Side-chain chemistry of a minibinder for QueH

How can a small protein cover exposed aromatic rings and aliphatic side chains while also satisfying the charged groups beside them? That is the problem posed by this site on the Campylobacter epoxyqueuosine reductase QueH, which spans helices, strands and loops. All structures and binding effects described here are computed predictions, with nothing measured.

Target sequence: MLVHICCSVDSDYFLKRLCATQDKSKITAYFYDPNIHPYSEYLLRLNDVKRSCKKLGIALIAGEYDYESWLKGTKGLENEPEKGERCKYCFDFRLENTAKKALELGKKCITTTLLMSPKKEFKLLEKRLKEISQKYNIEYLAPDFRKGGGTSEQFANAKKEQLYHQNYCGCLYALNMSRAEAHLSELSCPISKQIQPASALERIKLYKKVEKYEKSSSAFELRKTRIQNYRLISASLEIDSKIKPSYILFGSLLPKEKSSFKLEKKAHIACVKDYIWLVDLKTFNKIAKTKYKSTKELYFSAPSLKKELKVRQKLSGMLSNNPIIVLDKIKTANYTLKLKSLSFSSTTEILSKI

Starting minibinder, 79 residues: MEQRVRLMKIGDFLFAPLFVDGKVKSEIEIPLSFLWSEKFAVEFLERYNQRELKKELGVEISEDLKEQIKEQVKEIFSQ

Predicted starting complex, target first:
């Protein structure tokens, strides 16, 4: 039997229930979710499914991230509502691939953890699975593990097993339509894979540590925490009417999103408008204990937030939101700063060794 | 080994998954405003993908991928 896997929360419970009536050695899990955006969220879900399947002793095949093929098939469906024609396409894309994969592997039957979806009628999902199974001439199984308190048991199991719980189906179109701008920005690390709070990359590292502690039988606690979060959306710096390389430190807020000012002399550090800090690259390197050769290099190999905080702490204080702008040199010139950023509340996870 | 990139503008961000033999190996996400010129955008994407290709696969960026980057950056900046 080949079992299509959408996420660890659904799959851990579904596979446990399936093993109560099926021989575990005859079950193969198949992670095939090319719809997931961004790629870091895809990796996060895949890695947690790998952790779950390893603990269960169930064989897992990681399918290909066929994102480009999936995306091409969404042409003309971009504005479809949730549960509309795009969602039907997405289900078929994944389950047809699963049927083909099952035939390639000599598997006799298919099923899917998408049957655990709380937002769709079970009979509609079963009907689509049956139609696809008939198209590919393969058997199907459609257990209703949601009934009889099954949904509540699934979430209790996810909490017990400390599984990654996703906040959206994975589709970029659903993400753009159903989420505030801050959610898309929160998931991403918009500066050269710099690990930012509540990002998918932060969670990938977190759940790797969870798995490490589980394997070593180390005591640990995984807790929710609330943080004041920040994301840079756009920025530019004009020096004498020409856009120049500049690097904006994490936590920089400019309420009016634009400021123009003049500097009458060169400096290593300048505070303008009693609020905006300019720092040259040499001084940034000294405070942050880094060796960047130019401001452009900060985009290619961003510093850790810990190193950026050292600079913020020295200039405006650790809890401050003053804009701090890194330049190659601070010269006598007219400056125009444009800066758009978001400050918002996030909930994320913290791992504590006990 | 076929190397491909697809540049996508999503809100204020550029997303650029790197494909090798049809499979995503890396993705970049960056505010579009940081790519203030075609020349810088090409330089940034070439250097970033070169680093990722070397890190993930131990290979060099192909001339075909460099041409793809130039072409797609031109499309993004023409909007």
């Amino acid at each position: 039997m080949l079992v299509h896997i959408c996420c660890s929360v659904d799959s851990d419970y579904f596979l446990k229930r399936l093993c109560a009536t099926q021989d575990k050695s005859k079950i193969t899990a198949y992670f095939y979710d090319p719809n997931i955006h961004p790629y870091s969220e895809y990796l996060l879900r895949l890695n947690d499914v790998k952790r779950s399947c390893k603990k269960l002793g169930i064989a897992l095949i990681a399918g290909e991230y066929d994102y480009e093929s999936w995306l091409k098939g969404t042409k003309g469906l971009e504005n479809e509502p949730e549960k509309g024609e795009r969602c039907k396409y997405c289900f078929d894309f994944r389950l047809e691939n699963t049927a083909k994969k099952a035939l390639e592997l000599g598997k006799k039957c298919i099923t899917t953890t998408l049957l655990m979806s709380p937002k769709k009628e079970f009979k509609l999902l079963e009907k689509r699975l049956k139609e696809i199974s008939q198209k590919y001439n393969i058997e199907y199984l459609a257990p209703d593990f949601r009934k009889g308190g099954g949904t509540s048991e699934q979430f209790a199991n996810a909490k017990k097993e400390q599984l990654y719980h996703q906040n959206y189906c994975g589709c970029l179109y659903a993400l753009n339509m159903s989420r505030a701008e801050a959610h898309l920005s929160e998931l991403s690390c918009p500066i050269s894979k710099q690990i930012q709070p509540a990002s998918a990359l932060e969670r990938i590292k977190l759940y790797k540590k969870v798995e490490k502690y589980e394997k070593s039988s180390s005591a640990f606690e995984l807790r929710k925490t609330r943080i004041q979060n920040y994301r840079l959306i756009s920025a530019s710096l004009e020096i004498d009417s020409k856009i120049k390389p500049s690097y904006i430190l994490f936590g920089s807020l400019l309420p009016k999103e634009k400021s123009s000012f003049k500097l009458e002399k060169k400096a290593h550090i300048a505070c303008v408008k009693d609020y905006i800090w300019l720092v040259d690259l040499k001084t940034f390197n000294k405070i942050a204990k880094t060796k960047y050769k130019s401001t452009k290099e900060l985009y290619f190999s961003a510093p850790s937030l810990k190193k950026e905080l050292k600079v913020r702490q020295k200039l405006s204080g650790m809890l401050s939101n003053n804009p701090i702008i890194v330049l190659d040199k601070i010269k006598t010139a007219n400056y125009t700063l444009k800066l758009k950023s978001l400050s918002f509340s996030s909930t994320t996870e913290i791992l504590s060794k006990i | 080994m076929e190397q491909r990139v697809r540049l996508m503008k999503i809100g204020d961000f550029l997303f650029a998954p790197l494909f090798v033999d049809g499979k995503v190996k890396s993705e970049i996400e960056i505010p579009l405003s940081f790519l203030w010129s075609e020349k810088f955008a090409v330089e940034f994407l070439e250097r970033y993908n070169q680093r990722e290709l070397k890190k993930e696969l131990g290979v060099e960026i192909s001339e075909d991928l460099k041409e793809q980057i130039k072409e797609q950056v031109k499309e993004i900046f023409s909007q």

The binder meets the target with four strands, a helix and connecting loops. Every mutation is in the binder, and each candidate is built from, and compared with, the best design so far.

1. Binder V24, in strand 4, rests against target Y39 and Y65, while loop residue F34 contacts target I191, L232 and Y299. Is V24L+F34N affinity-enhancing, affinity-reducing or affinity-neutral? Result: predicted to be affinity-reducing, so it is dropped. L24 keeps both tyrosines, but N34 retains only Y299, and binder K23 and P31 lose packing against target E64 and P190, respectively. A polar amide may suit this greasy patch poorly, though neither mutation is isolated.

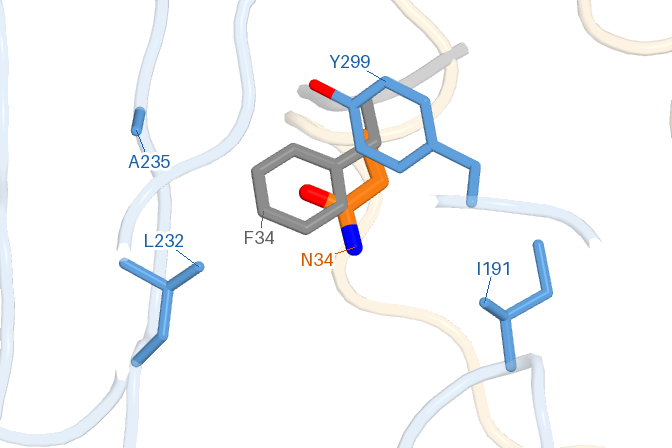
F34N near target I191, L232 and Y299, with the old side chain gray, the new one orange and target residues blue. In every panel, a dashed line is a polar contact in that particular model; the text follows the consensus of the predictions, so the two can differ.

2. In the binder's helix, R47 forms a salt bridge with target E297 and leans on target F300. Where does R47Y belong: stronger binder, weaker binder or no change? Result: a weaker binder in the prediction, and not kept. Tyrosine still meets F300 but cannot pair charges with E297. That loss probably outweighs gains elsewhere, including a salt bridge from binder R6 to target E68.

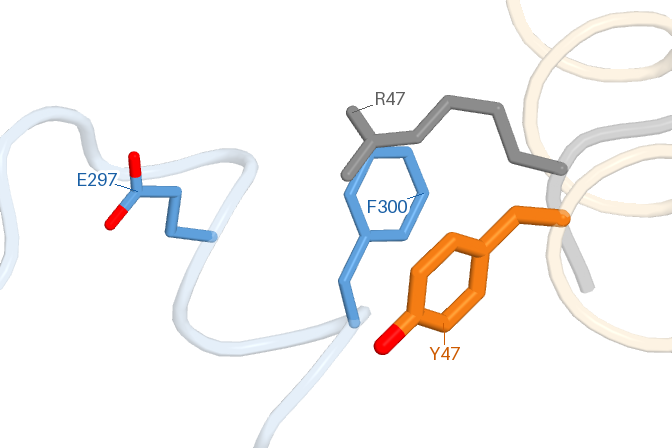
R47Y beside target E297 and F300.

3. Binder F34 touches target I191, L232 and Y299, and helix residue Y48 lies against target K193. Would you expect F34V+Y48F to help engagement? Result: yes, it is predicted to help, and both mutations carry forward. V34 contacts only Y299, while F48 stays against K193. Both side chains are nonpolar, but the contacts do not explain the gain, and neither mutation can take sole credit.

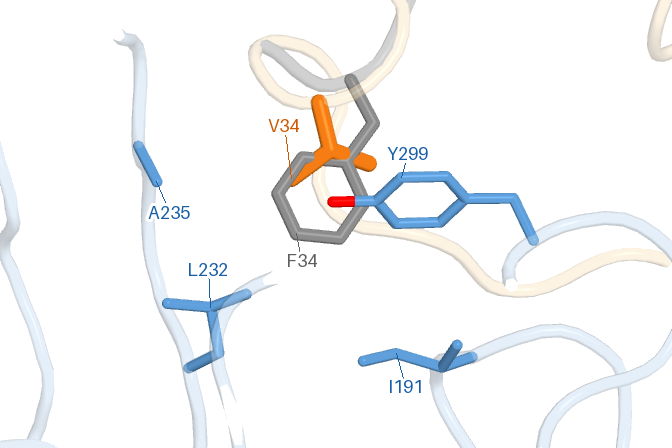
F34V among target I191, L232, A235 and Y299.

4. Binder I10, in strand 2, only grazes target H37, L172 and N176. True or false: the I10T variant and the best design so far bind about equally? Result: true, as computed, so I10 stays. Threonine settles against L172, apparently too small a change at the interface's edge to matter.

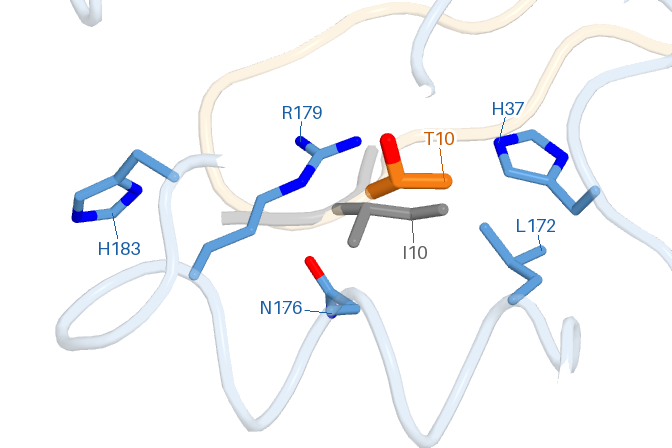
I10T near target H37, L172 and N176.

5. Binder I10 makes only glancing contacts, whereas P31, in strand 4, sits against target P190, L232 and I233. In your view, does I10Y+P31E make the binder stick better? Result: no, predicted binding worsens, and the pair is discarded. Y10 reaches target L172, N176 and L184, while E31 meets target I233 and S234, giving up P190 and L232. Placing a charge on that nonpolar surface may be costly, but the tyrosine could also contribute.

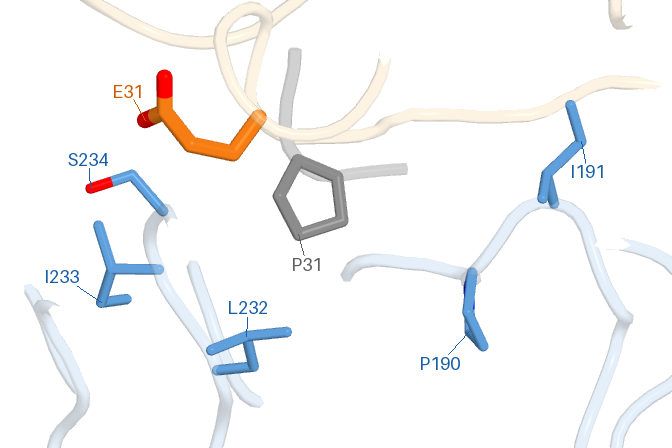
P31E near target P190, L232, I233 and S234.

6. Binder F15, in strand 3, rests on target H37. Would you classify F15Y as enhancing affinity, reducing it or neutral? Result: it enhances predicted affinity and is kept. Y15 retains H37, adds target P38 and hydrogen-bonds to the backbone of target Y39. Binder E27 also gains a hydrogen bond to target S40, although binder F48 leaves target K193. The hydroxyl plausibly supplies a polar anchor while preserving the ring's packing.

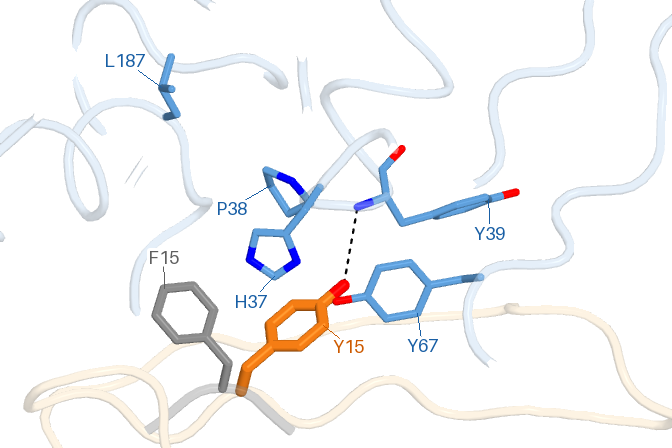
F15Y beside target H37, P38, Y39 and Y67.

7. Binder E29, in strand 4, pairs its charge with target R231. Which bin takes E29D: stronger, weaker or unchanged? Result: modelled binding is about unchanged, so E29 stays. The shorter aspartate trades the salt bridge for contact with target S188, and binder F48 returns to target K193. Either these changes offset each other or the bridge contributes little.

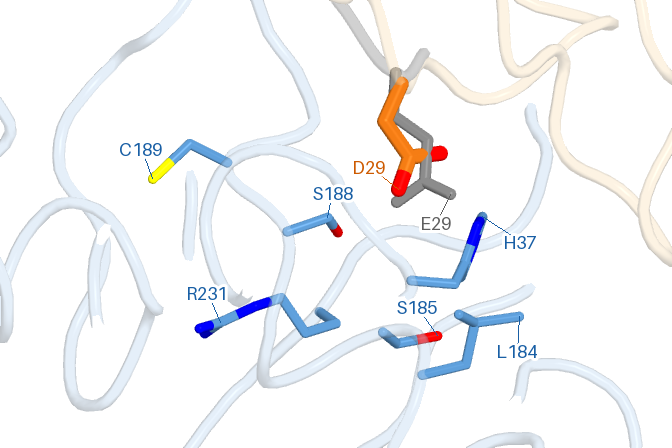
E29D near target S188 and R231.

8. Binder F19, in strand 3, lies against target E68. Should F19Y help the binder engage? Result: no, predicted engagement seems unaffected, and F19 remains. Tyrosine keeps the packing and adds a hydrogen bond to E68, which may merely replace the bonds both groups would make with water.

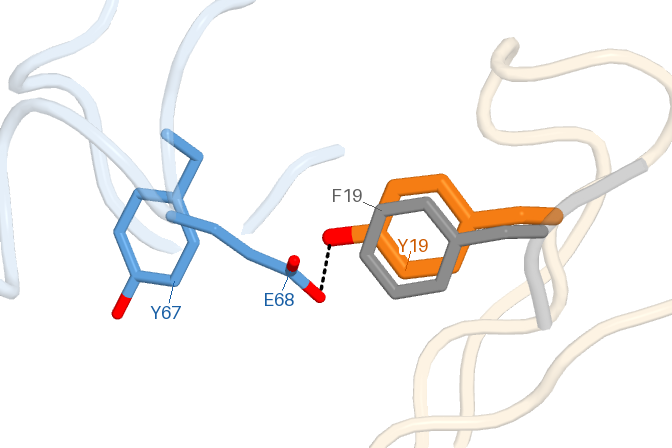
F19Y beside target Y67 and E68.

9. Binder I10 still just brushes target H37, L172 and N176. Suppose I claim that I10F leaves binding about equal: true or false? Result: true in the prediction, so it is not adopted. F10 presses against L172 and binder F48 regains target K193, but binder M8 loses target L71. The extra bulk seems to redistribute contacts without net benefit.

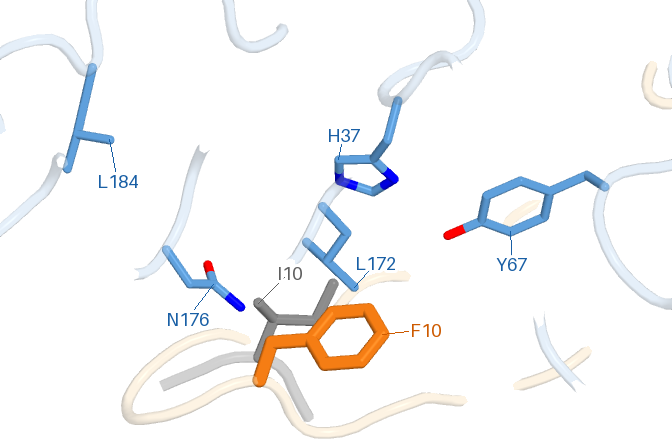
I10F near target H37, L172 and N176.

10. Binder Y15 contacts target H37 and P38 and bonds to the backbone of target Y39. Binder E27, in strand 4, lies over P38 and Y39, hydrogen-bonding to the target's Y39 and S40 backbone and S40 side chain. Does Y15L+E27K improve the grip? Result: no, computed binding is far worse, and both are rejected. L15 keeps only H37. K27 retains its packing but bonds to target H37 and Y65 instead. Losing the backbone hydrogen bonds is a likely cause, though the blame cannot be divided between the mutations.

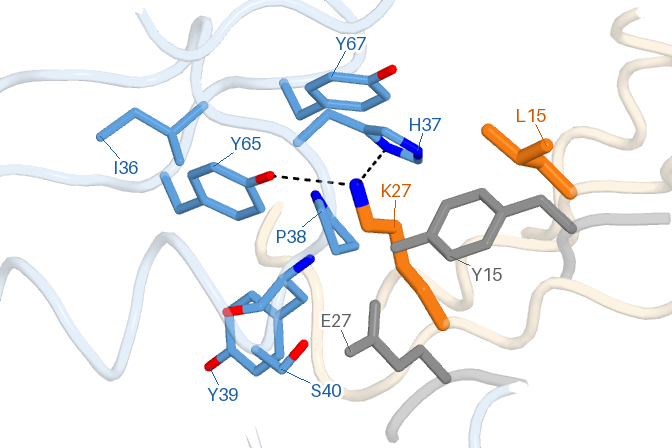
Y15L+E27K around target H37, P38, Y39, S40 and Y65.

11. Binder V34, in the loop, leans on target Y299. Is V34S affinity-enhancing, affinity-reducing or affinity-neutral? Result: predicted to be strongly affinity-reducing, so V34 stays. Serine scarcely reaches target A235 and Y299, and binder F40 and E43 lose packing against target Y299 and K296, respectively. A nonpolar side chain here probably helps seat the neighboring helix, which also fits the asparagine candidate's setback.

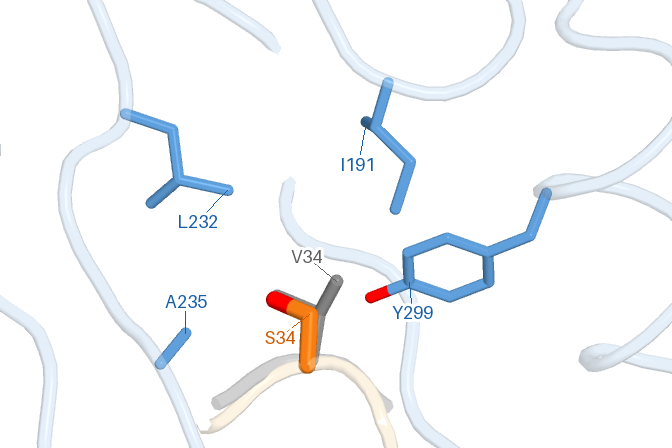
V34S near target A235 and Y299.

12. Binder V24 touches target Y39 and Y65. How would you sort V24M: stronger binder, weaker binder or no change? Result: a stronger binder by prediction, and M24 carries forward. Methionine keeps both rings and reaches target Y67, while its backbone hydrogen-bonds to Y39. Binder F48 also regains target K193. A long, flexible side chain seems to fit this aromatic cluster, whose Y67 the branched leucine did not engage.

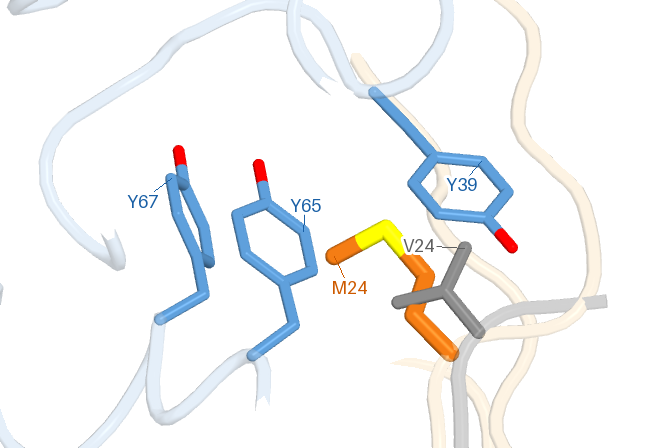
V24M among target Y39, Y65 and Y67.

13. Binder E52, in the helix, makes a salt bridge with target K193. Would you expect E52Y to aid engagement? Result: no, modelled engagement is much the same, and E52 stays. Y52 finds no lasting partner, and binder S26 loses its hydrogen bond to K193, while binder F48 gains target S192. This salt bridge appears dispensable, perhaps because water screens it.

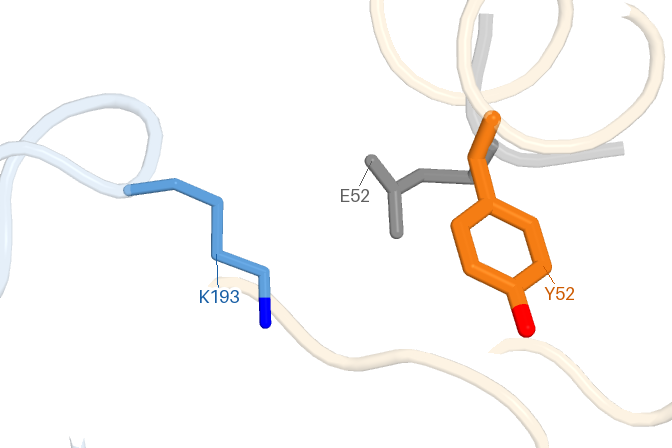
E52Y beside target K193.

14. Binder I10 skims target H37 and N176, while M24 spans target Y39, Y65 and Y67. True or false: I10S+M24V binds about as well as the best design so far? Result: false, it is predicted to bind worse and is dropped. S10 remains marginal, and V24 loses Y67 and the backbone hydrogen bond, although binder M8 picks up Y67. Candidate 12 makes the reversal at position 24 the likely cause, but serine's share is unknown.

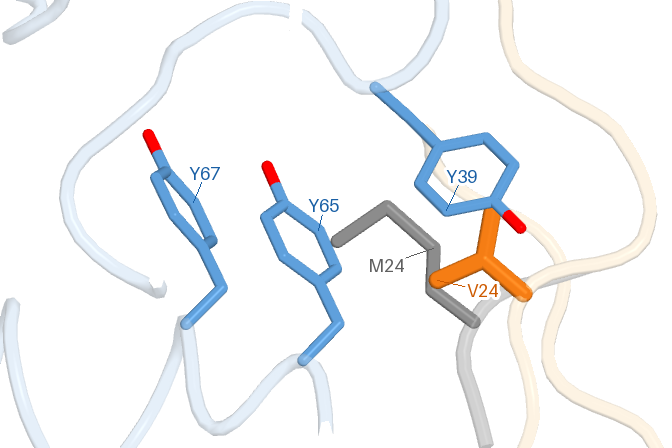
M24V among target Y39, Y65 and Y67.

15. Binder P31 now nestles against target L232 and I233. What do you think: does P31L make the binder stick better? Result: no, predicted binding is far worse, so proline stays. Leucine touches the same residues, yet binder F13 loses target I233, binder S26 its bond to target K193, and binder E43 its packing against target K296. Proline's rigid ring may set a backbone shape that positions distant contacts, consistent with the candidate containing P31E.

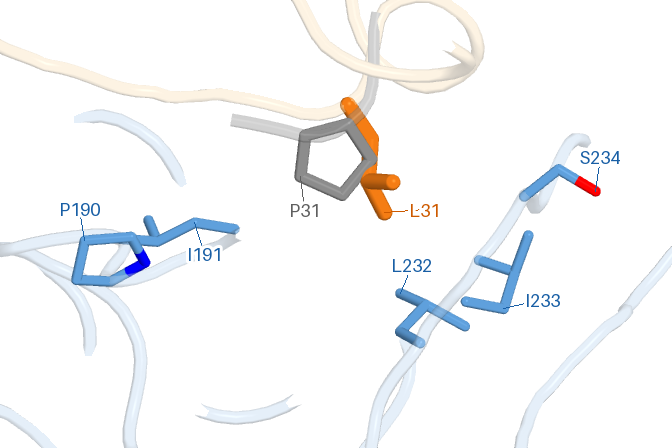
P31L near target P190, L232 and I233.

16. Binder R6, in strand 1, lies along target E68 and forms a salt bridge with it. Does R6K count as enhancing, reducing or neutral for affinity? Result: neutral, as computed, and R6 remains. Lysine hardly reaches E68, so close contact seems unnecessary, perhaps because the positive charge survives and binder R4 can also pair with that glutamate.

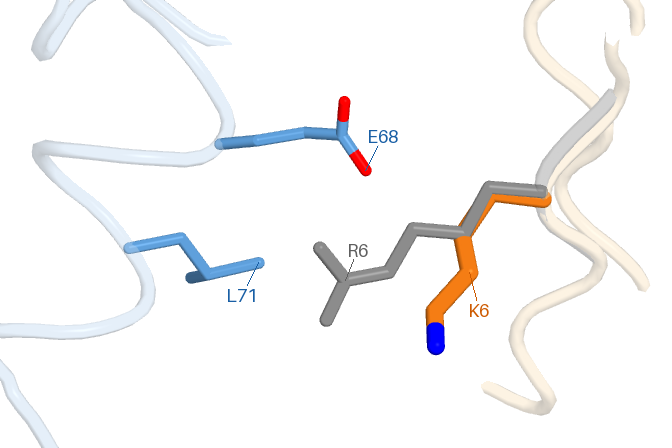
R6K near target E68 and L71.

17. Binder F44, in the helix, sits against target Y299 and F300. Does F44Y go under stronger, weaker or no change? Result: essentially no predicted change, so F44 stays. Tyrosine keeps both rings and adds a hydrogen bond to target S192, which may only repay the cost of removing water from its hydroxyl.

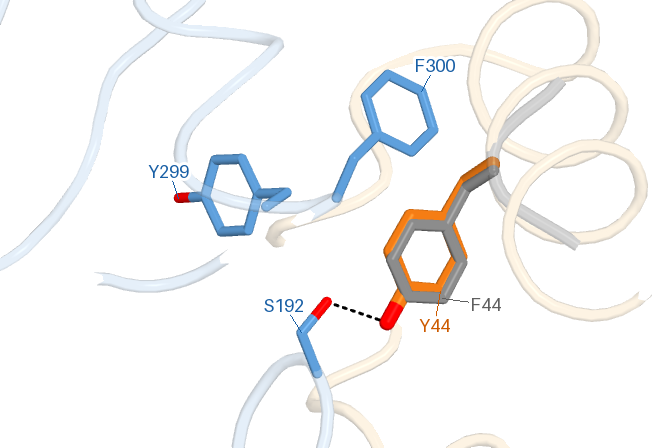
F44Y beside target S192, Y299 and F300.

The best design overall is candidate 12, carrying F15Y+V24M+F34V+Y48F. It is predicted to bind far better than the start, and its interface is modelled with confidence.

Final sequence: MEQRVRLMKIGDFLYAPLFVDGKMKSEIEIPLSVLWSEKFAVEFLERFNQRELKKELGVEISEDLKEQIKEQVKEIFSQ

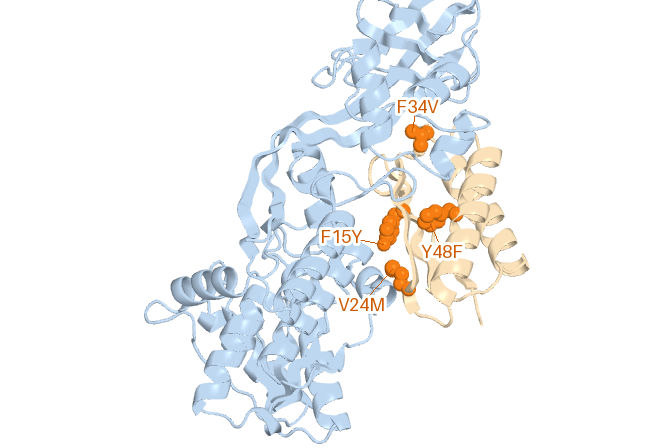
The final complex, with the target pale blue, the binder pale orange and the side chains of F15Y+V24M+F34V+Y48F as orange spheres.

So what does this target want? Around target H37 to S40 and the nearby Y65 and Y67, the predictions favor tyrosine at binder position 15 and flexible methionine at 24, alongside the hydrogen-bonding E27. Y15's own hydrogen bond is absent from the final model, so its packing may matter as much. Near target L232, I233 and Y299, they favor proline at binder position 31 and a nonpolar residue such as valine at 34. In the binder's helix, aromatic F40 and F44 cover target Y299 and F300, and R47 supplies a positive charge for target E297.

The predictions argue against replacing binder P31, making position 34 small and polar, trading R47 for tyrosine, or stripping the backbone-directed hydrogen bonds from positions 15 and 27 together. The single mutations tried at binder positions 6, 10, 19, 29, 44 and 52 are tolerated without gain, so an added contact or hydrogen bond alone does not ensure better predicted binding.